# A nanobody against a Flavobacterium Hpt domain

A histidine on the side of a helix is the signature of an Hpt domain, where it typically relays a phosphoryl group between signalling proteins. Our target was an Hpt domain-containing protein from an unclassified Flavobacterium, and the nanobody faced a helical surface rich in histidines.

The target sequence: MEQPNLTYIDQICGDDSECKQKMITIIKKELPLEILAYNKSMEAHNYKNAAEHVHKLKHKIIIFGLEKEYHITHEYENELLNGIIKSANEFENILQLIQHFVKGL

The starting nanobody: QVQLVESGGGLVQSGDSLRLSCTASGRTLRFFFVGWYRQAPGKRRELVADITTGGSTNYADSVKGRFTISRDNTKDTVYLQMNSLKPEDTAVYYCNAYDLRRLSDYWGKGTQVTVSS

Here is the predicted structure of the unmutated complex.
Amino acid sequence: MEQPNLTYIDQICGDDSECKQKMITIIKKELPLEILAYNKSMEAHNYKNAAEHVHKLKHKIIIFGLEKEYHITHEYENELLNGIIKSANEFENILQLIQHFVKGL
Amino acid sequence: QVQLVESGGGLVQSGDSLRLSCTASGRTLRFFFVGWYRQAPGKRRELVADITTGGSTNYADSVKGRFTISRDNTKDTVYLQMNSLKPEDTAVYYCNAYDLRRLSDYWGKGTQVTVSS
């Protein structure tokens, strides 16, 4: 797996440290809530709802520069919309990676 | 608040082309990840294509080779060029945009595409 980074956030914010801190603060609040919601949808076998949460989570994945993992997540969103969970384990490993990275920020 | 406006839908024959446009009122799309979704009657919503701020693209298998997503930041517009249209492409097409600066997700109202045989 690729390593998460702040390249996109740095491109968006430039030298504005307040911009960067605001984005990180929002992500720190939202990421655990969206992961919890995804997990609850999967436990309930509600794959339509899980796909909505994956849609939001893929944006957090790409904003940390994980372009290969974004492609995997895009495919998983479509799988869930069709009731398929083939990529679930691979996606959930990506979530652990970004959750760990965000915790250290 | 961002309002997304889709345009370019319509009724066409099988094999025809259409180009959909998505614009954002009052804001640049420069810092948005943008995607096109579609929903046919009685079907689940399907992610069709998306494009990052850097121009990287991704497509559903059902449209690869026929559809092209692109962005023109000078016009604040994202396009979906749809070639070789088939009746199964009939759906309402929705623009979705994720604002990287506000970390906010927006949806358009949709535009109808109908492909007759």

No affinity was measured here: every structure and every binding outcome is a prediction. Numbering runs sequentially along each chain, without an antibody scheme.

In the starting model, the binder's CDR3 leucines lay against the target's I12, M23, I26, I27 and I63, while CDR2 and the framework met a polar stretch including K58, Y70 and H74. Each variant was built on the best design so far, the incumbent, and compared with it.

## L100R/D105I

L100R/D105I was predicted to weaken binding. In CDR3, L100 had packed against the target's I12 and I63, and D105 had hydrogen-bonded to its H55. The variant could not be placed reliably. Putting charge on a greasy patch and removing a polar partner could each have hurt.

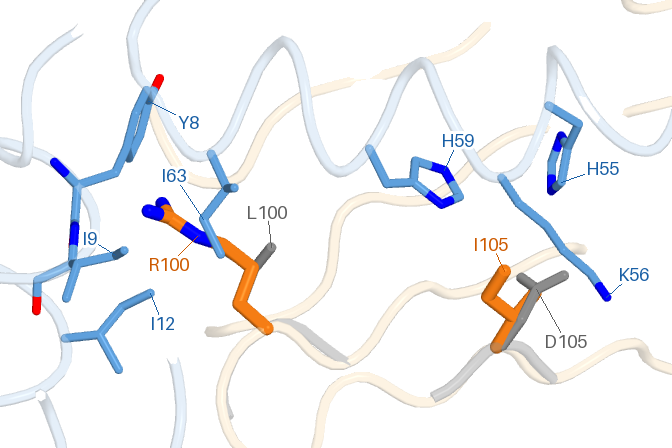
L100R/D105I laid onto the earlier pose near I12, H55 and I63, with old side chains gray, new ones orange and target residues blue. Dashes in these pictures mark polar contacts in a single prediction; the discussion ignores those that don't recur across predictions.

## Y98S

Y98S, also in CDR3, gave a predicted loss. The tyrosine had rested against the target's H59, and with serine no dependable pose emerged. Serine kept a hydroxyl but probably lacked the reach and surface of the ring.

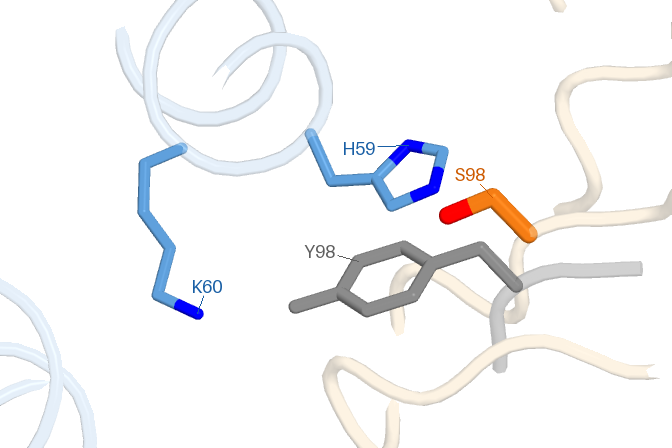
Y98S beside the target's H59 and K60.

## T52W/N58Q/Y98L

For T52W/N58Q/Y98L, the prediction was weaker binding. In CDR2, T52 had only grazed the target's Y8, I62 and Y70, while N58 had hydrogen-bonded to H71 and leaned on H74. Both were enlarged as Y98 lost its ring. The pose was uncertain, and no single mutation could be blamed.

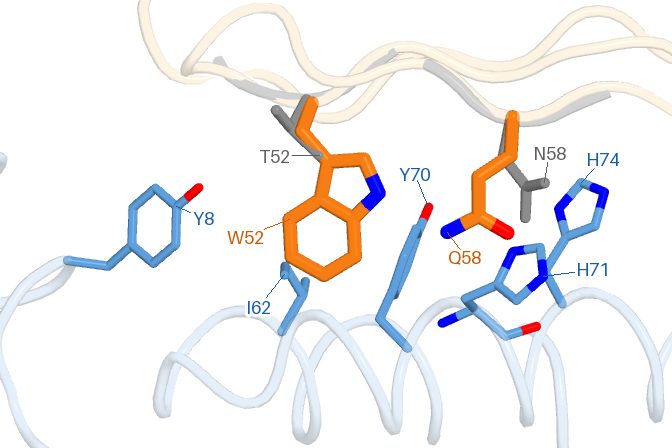
T52W/N58Q laid onto the earlier pose near the target's Y8, I62, Y70, H71 and H74.

## F33Y/D50W/D105G

A predicted loss followed F33Y/D50W/D105G. F33, in CDR1, had touched the target's I62. D50, in CDR2, had formed a salt bridge with K58 and hydrogen bonds to Y70 and H74. No trustworthy pose was found. Tryptophan could not supply that salt bridge, nor glycine the side-chain bond to H55, so there were several plausible causes.

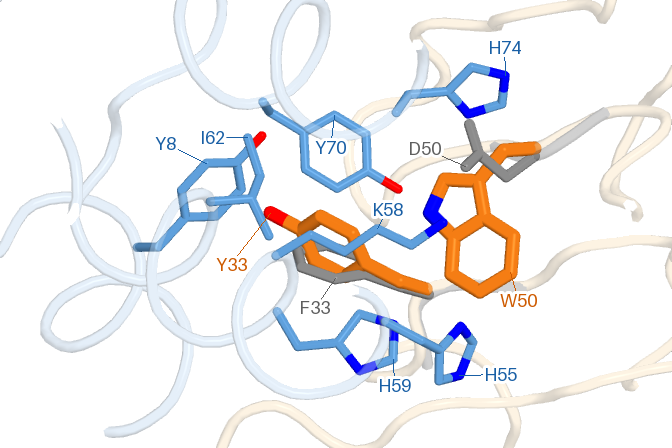
D50W/F33Y laid onto the earlier pose near the target's K58, I62, Y70 and H74.

## T52Y/L100F

T52Y/L100F was expected to weaken binding. It put rings in place of a lightly engaged threonine and the leucine lying on the target's I12 and I63. Crowding was one possible reason, though the model gave no firm placement to check it against.

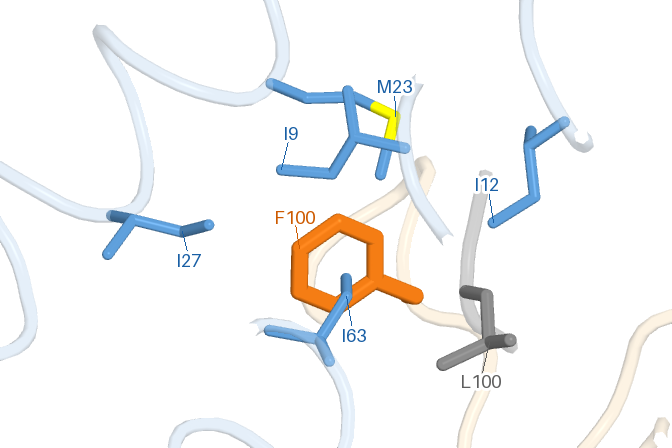
L100F laid onto the earlier pose near the target's I12, M23, I27 and I63.

## D105E

D105E on its own brought a predicted loss. Glutamate preserved the charge of the aspartate that had bonded to the target's H55, yet the complex could no longer be modelled with confidence. Perhaps the extra methylene fitted poorly in this particular arrangement.

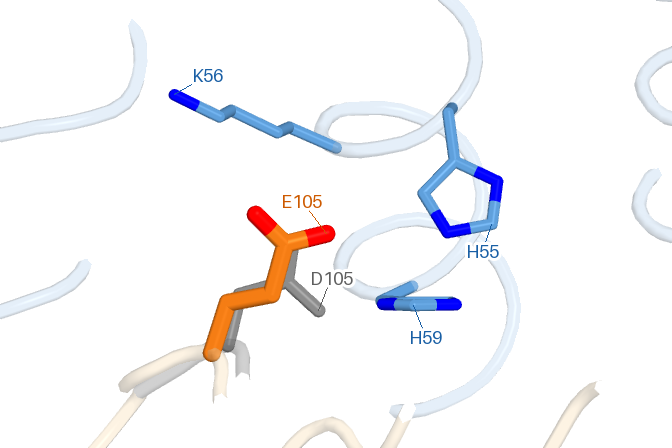
D105E beside the target's H55, K56 and H59.

## Y59F/Y98N/D105Y

Y59F/Y98N/D105Y was predicted to weaken binding. The binder's Y59, in CDR2, had merely brushed the target's H74. The other mutations removed the ring against H59 and the carboxylate at H55, making them the likelier causes, but the pose was unresolved.

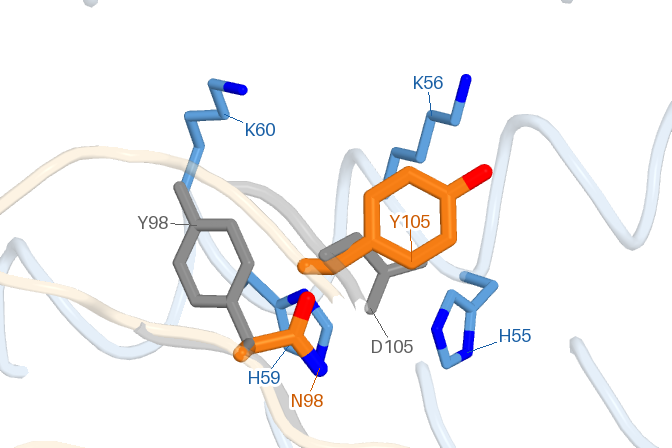
D105Y/Y98N laid onto the earlier pose near the target's H55, K56, H59 and K60.

## S56R

With S56R in CDR2 came a predicted loss. Serine had made only glancing contact with the target's E67. Arginine might have paired with that acid, but no credible pose appeared, and the contacts did not explain why.

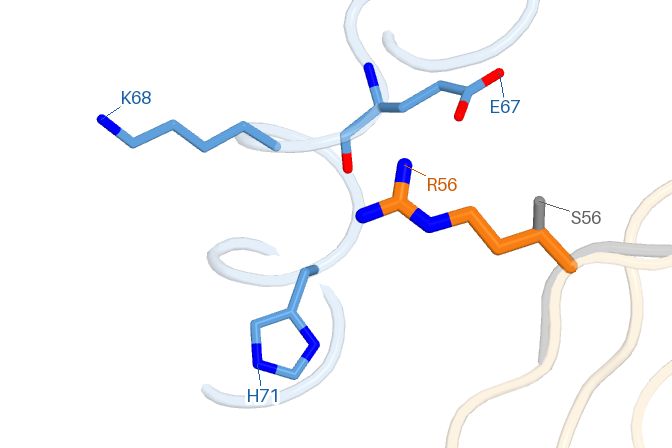
S56R laid onto the earlier pose near the target's E67, K68 and H71.

## F33H/T53I

F33H/T53I produced a large predicted gain and became the incumbent. Histidine kept the contact that phenylalanine had made with the target's I62. In CDR2, T53 had scarcely reached Y8, whereas isoleucine packed against Y8 and I12, and neighbouring T52 settled onto Y70. Better coverage of a hydrophobic patch was an attractive explanation, although the two mutations were not tested apart.

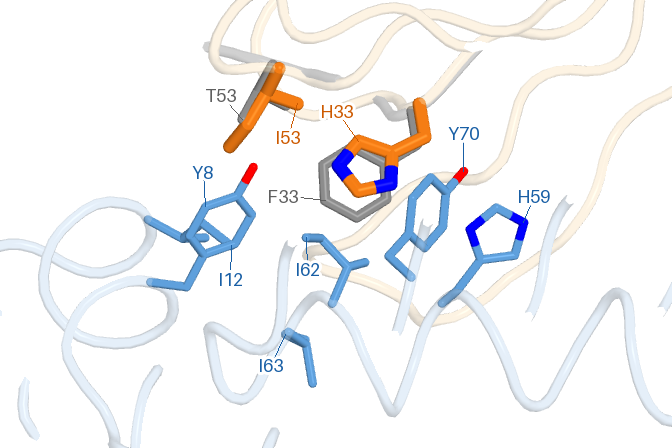
F33H/T53I with the target's Y8, I12, I62 and Y70.

## Y98F

Y98F registered a predicted loss. Phenylalanine still lay against the target's H59, and the binder's T52 gained contact with I62. The result suggested that tyrosine's hydroxyl mattered as well as its ring, but the contacts did not show how.

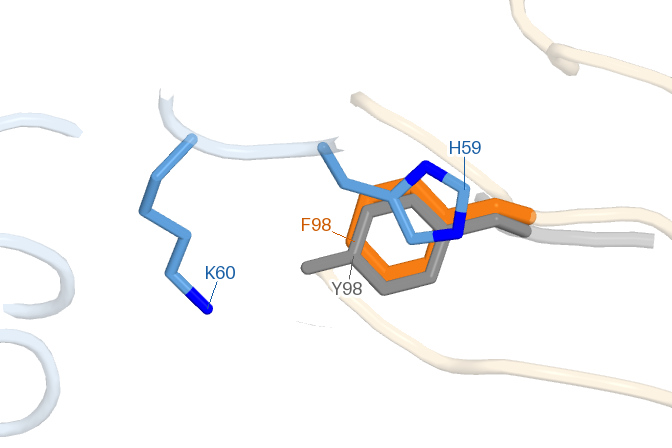
Y98F beside the target's H59 and K60.

## D50S/I53V

D50S/I53V led to a large predicted loss. Serine kept the hydrogen bond to the target's H74 but gave up the K58 salt bridge and the contacts with Y70. Valine, one carbon shorter than isoleucine, lost steady contact with Y8 and I12. The binder's T52 picked up I62, apparently too little to compensate.

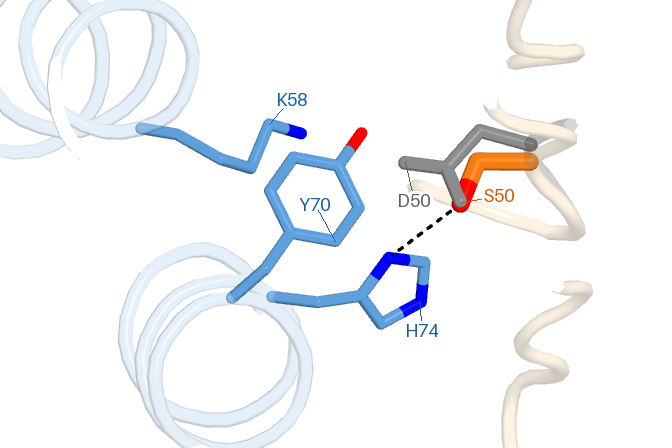
D50S with the target's K58, Y70 and H74.

## H33S/N58H/Y98S

H33S/N58H/Y98S was predicted to weaken binding sharply, and left no reliable pose. It removed the rings that had met the target's I62 and H59, and replaced the asparagine bonded to H71. Y98S had already been unfavorable alone, though the other mutations may have contributed.

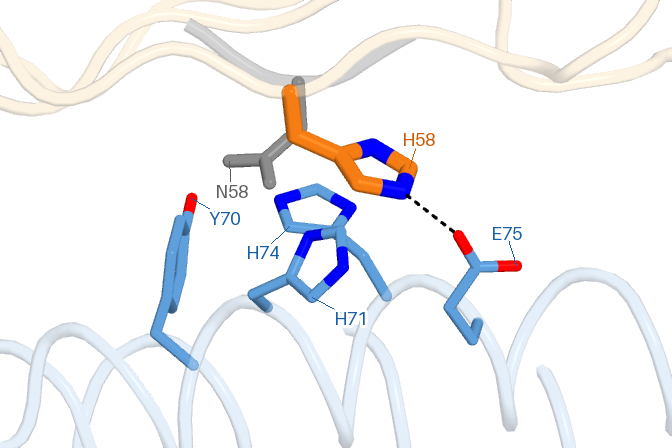
N58H near the target's Y70, H71, H74 and E75.

## T52S/N58Y/D105E

T52S/N58Y/D105E yielded a predicted gain and took over as the incumbent, in a shifted pose. Where T52 had packed on the target's Y70, serine hydrogen-bonded to Y8 and E67. Y58 lay against H71, giving up asparagine's hydrogen bond there and its contact with H74. E105 kept the bond to H55 and also touched H59.

Elsewhere, the binder's H33 reached Y70 and D50 engaged H71, while framework Y37 let go of H55 and E77. Recall that D105E alone had been a predicted loss. The new pose may have suited its length, or its companions may have outweighed its cost.

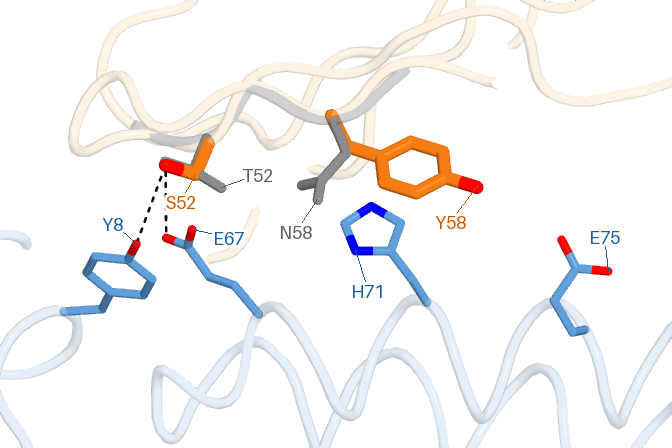
N58Y/T52S with the target's Y8, E67, H71 and E75, the old binder laid onto the new pose.

## I53W

I53W carried a large predicted loss. Like isoleucine, tryptophan packed on the target's Y8, and it also reached Q11. The binder's Y37 gained a hydrogen bond to K58, but S52 lost its bond to Y8. The bulky ring may have disturbed the fit of CDR2 despite the added contact.

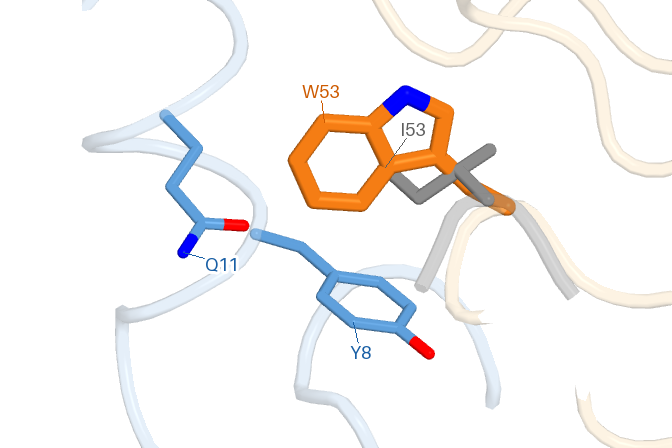
I53W beside the target's Y8 and Q11.

## L100I

L100I left predicted binding essentially unchanged, and the incumbent stayed. Isoleucine retained the target's I12 and I63 but no longer touched Y8, and the bond from the binder's S52 to Y8 disappeared again. Losing that bond was therefore unlikely to explain the I53W result by itself.

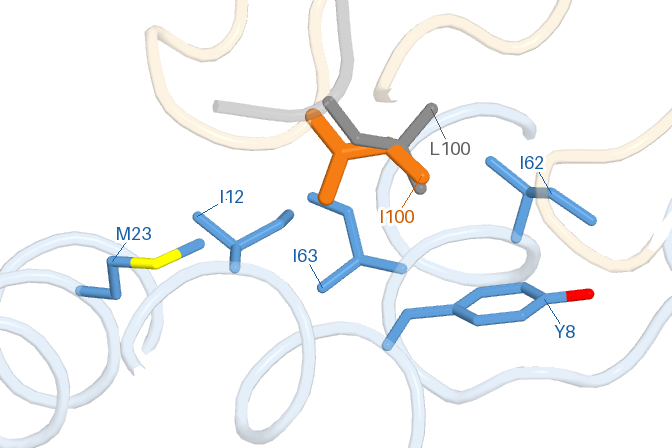
L100I among the target's Y8, I12, M23, I62 and I63.

## L103M

L103M, in CDR3, was predicted to strengthen binding and was kept. In the shifted pose, leucine had touched the target's I26 and I63. Methionine held both and extended to M23 and I27, probably because its longer, flexible chain followed the hydrophobic surface more closely.

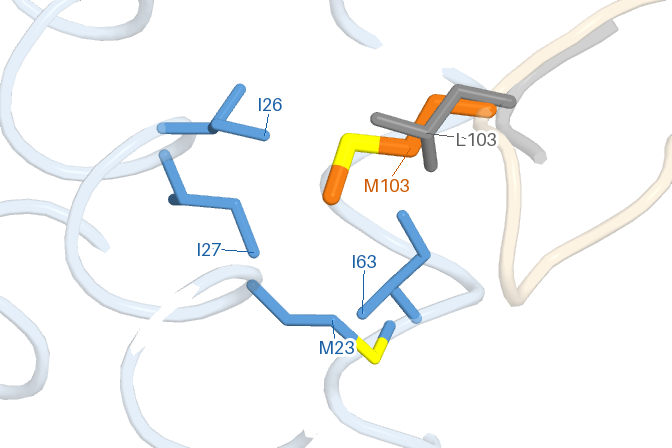
L103M among the target's M23, I26, I27 and I63.

## F33H/T52S/T53I/N58Y/L103M/D105E

That last variant was the best overall, with a confidently modelled interface and a large predicted gain over the start.

Its sequence: QVQLVESGGGLVQSGDSLRLSCTASGRTLRFFHVGWYRQAPGKRRELVADISIGGSTYYADSVKGRFTISRDNTKDTVYLQMNSLKPEDTAVYYCNAYDLRRMSEYWGKGTQVTVSS

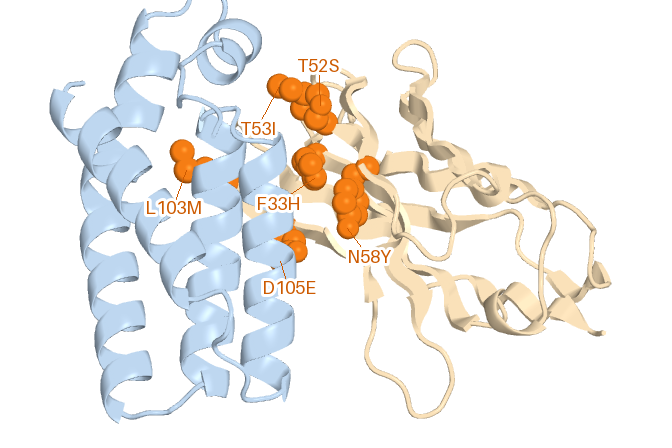
The final complex, target pale blue and binder pale orange, with side chains that differ from the start as orange spheres.

## What the target asked of a binder

The predictions favored medium-sized, nonaromatic hydrophobic side chains over the target's Y8, I12, M23, I26, I27 and I63: isoleucine at binder position 53, leucine or isoleucine at 100, and methionine at 103. At the target's H59 they favored tyrosine at 98, where even phenylalanine fell short.

The polar surface was best served by a small hydroxyl at 52 for the target's Y8 and E67, with S56 also bonding to E67. Aspartate at 50 and tyrosine at 58 met H71, histidine at 33 met I62 and Y70, and an acid at 105 met H55. Apart from D50 and S56, these came in groups, so their individual worth remained uncertain. Framework Y37 and L47 rested on the target's H74, and R44 on L81 and N82.

The predictions argued against tryptophan at 53, arginine at 56, any tested replacement of Y98, and glutamate at 105 without accompanying changes. Less directly, because other mutations came along, they disfavored rings at 52, arginine or phenylalanine at 100, valine at 53, and removing the acid at 50 or 105.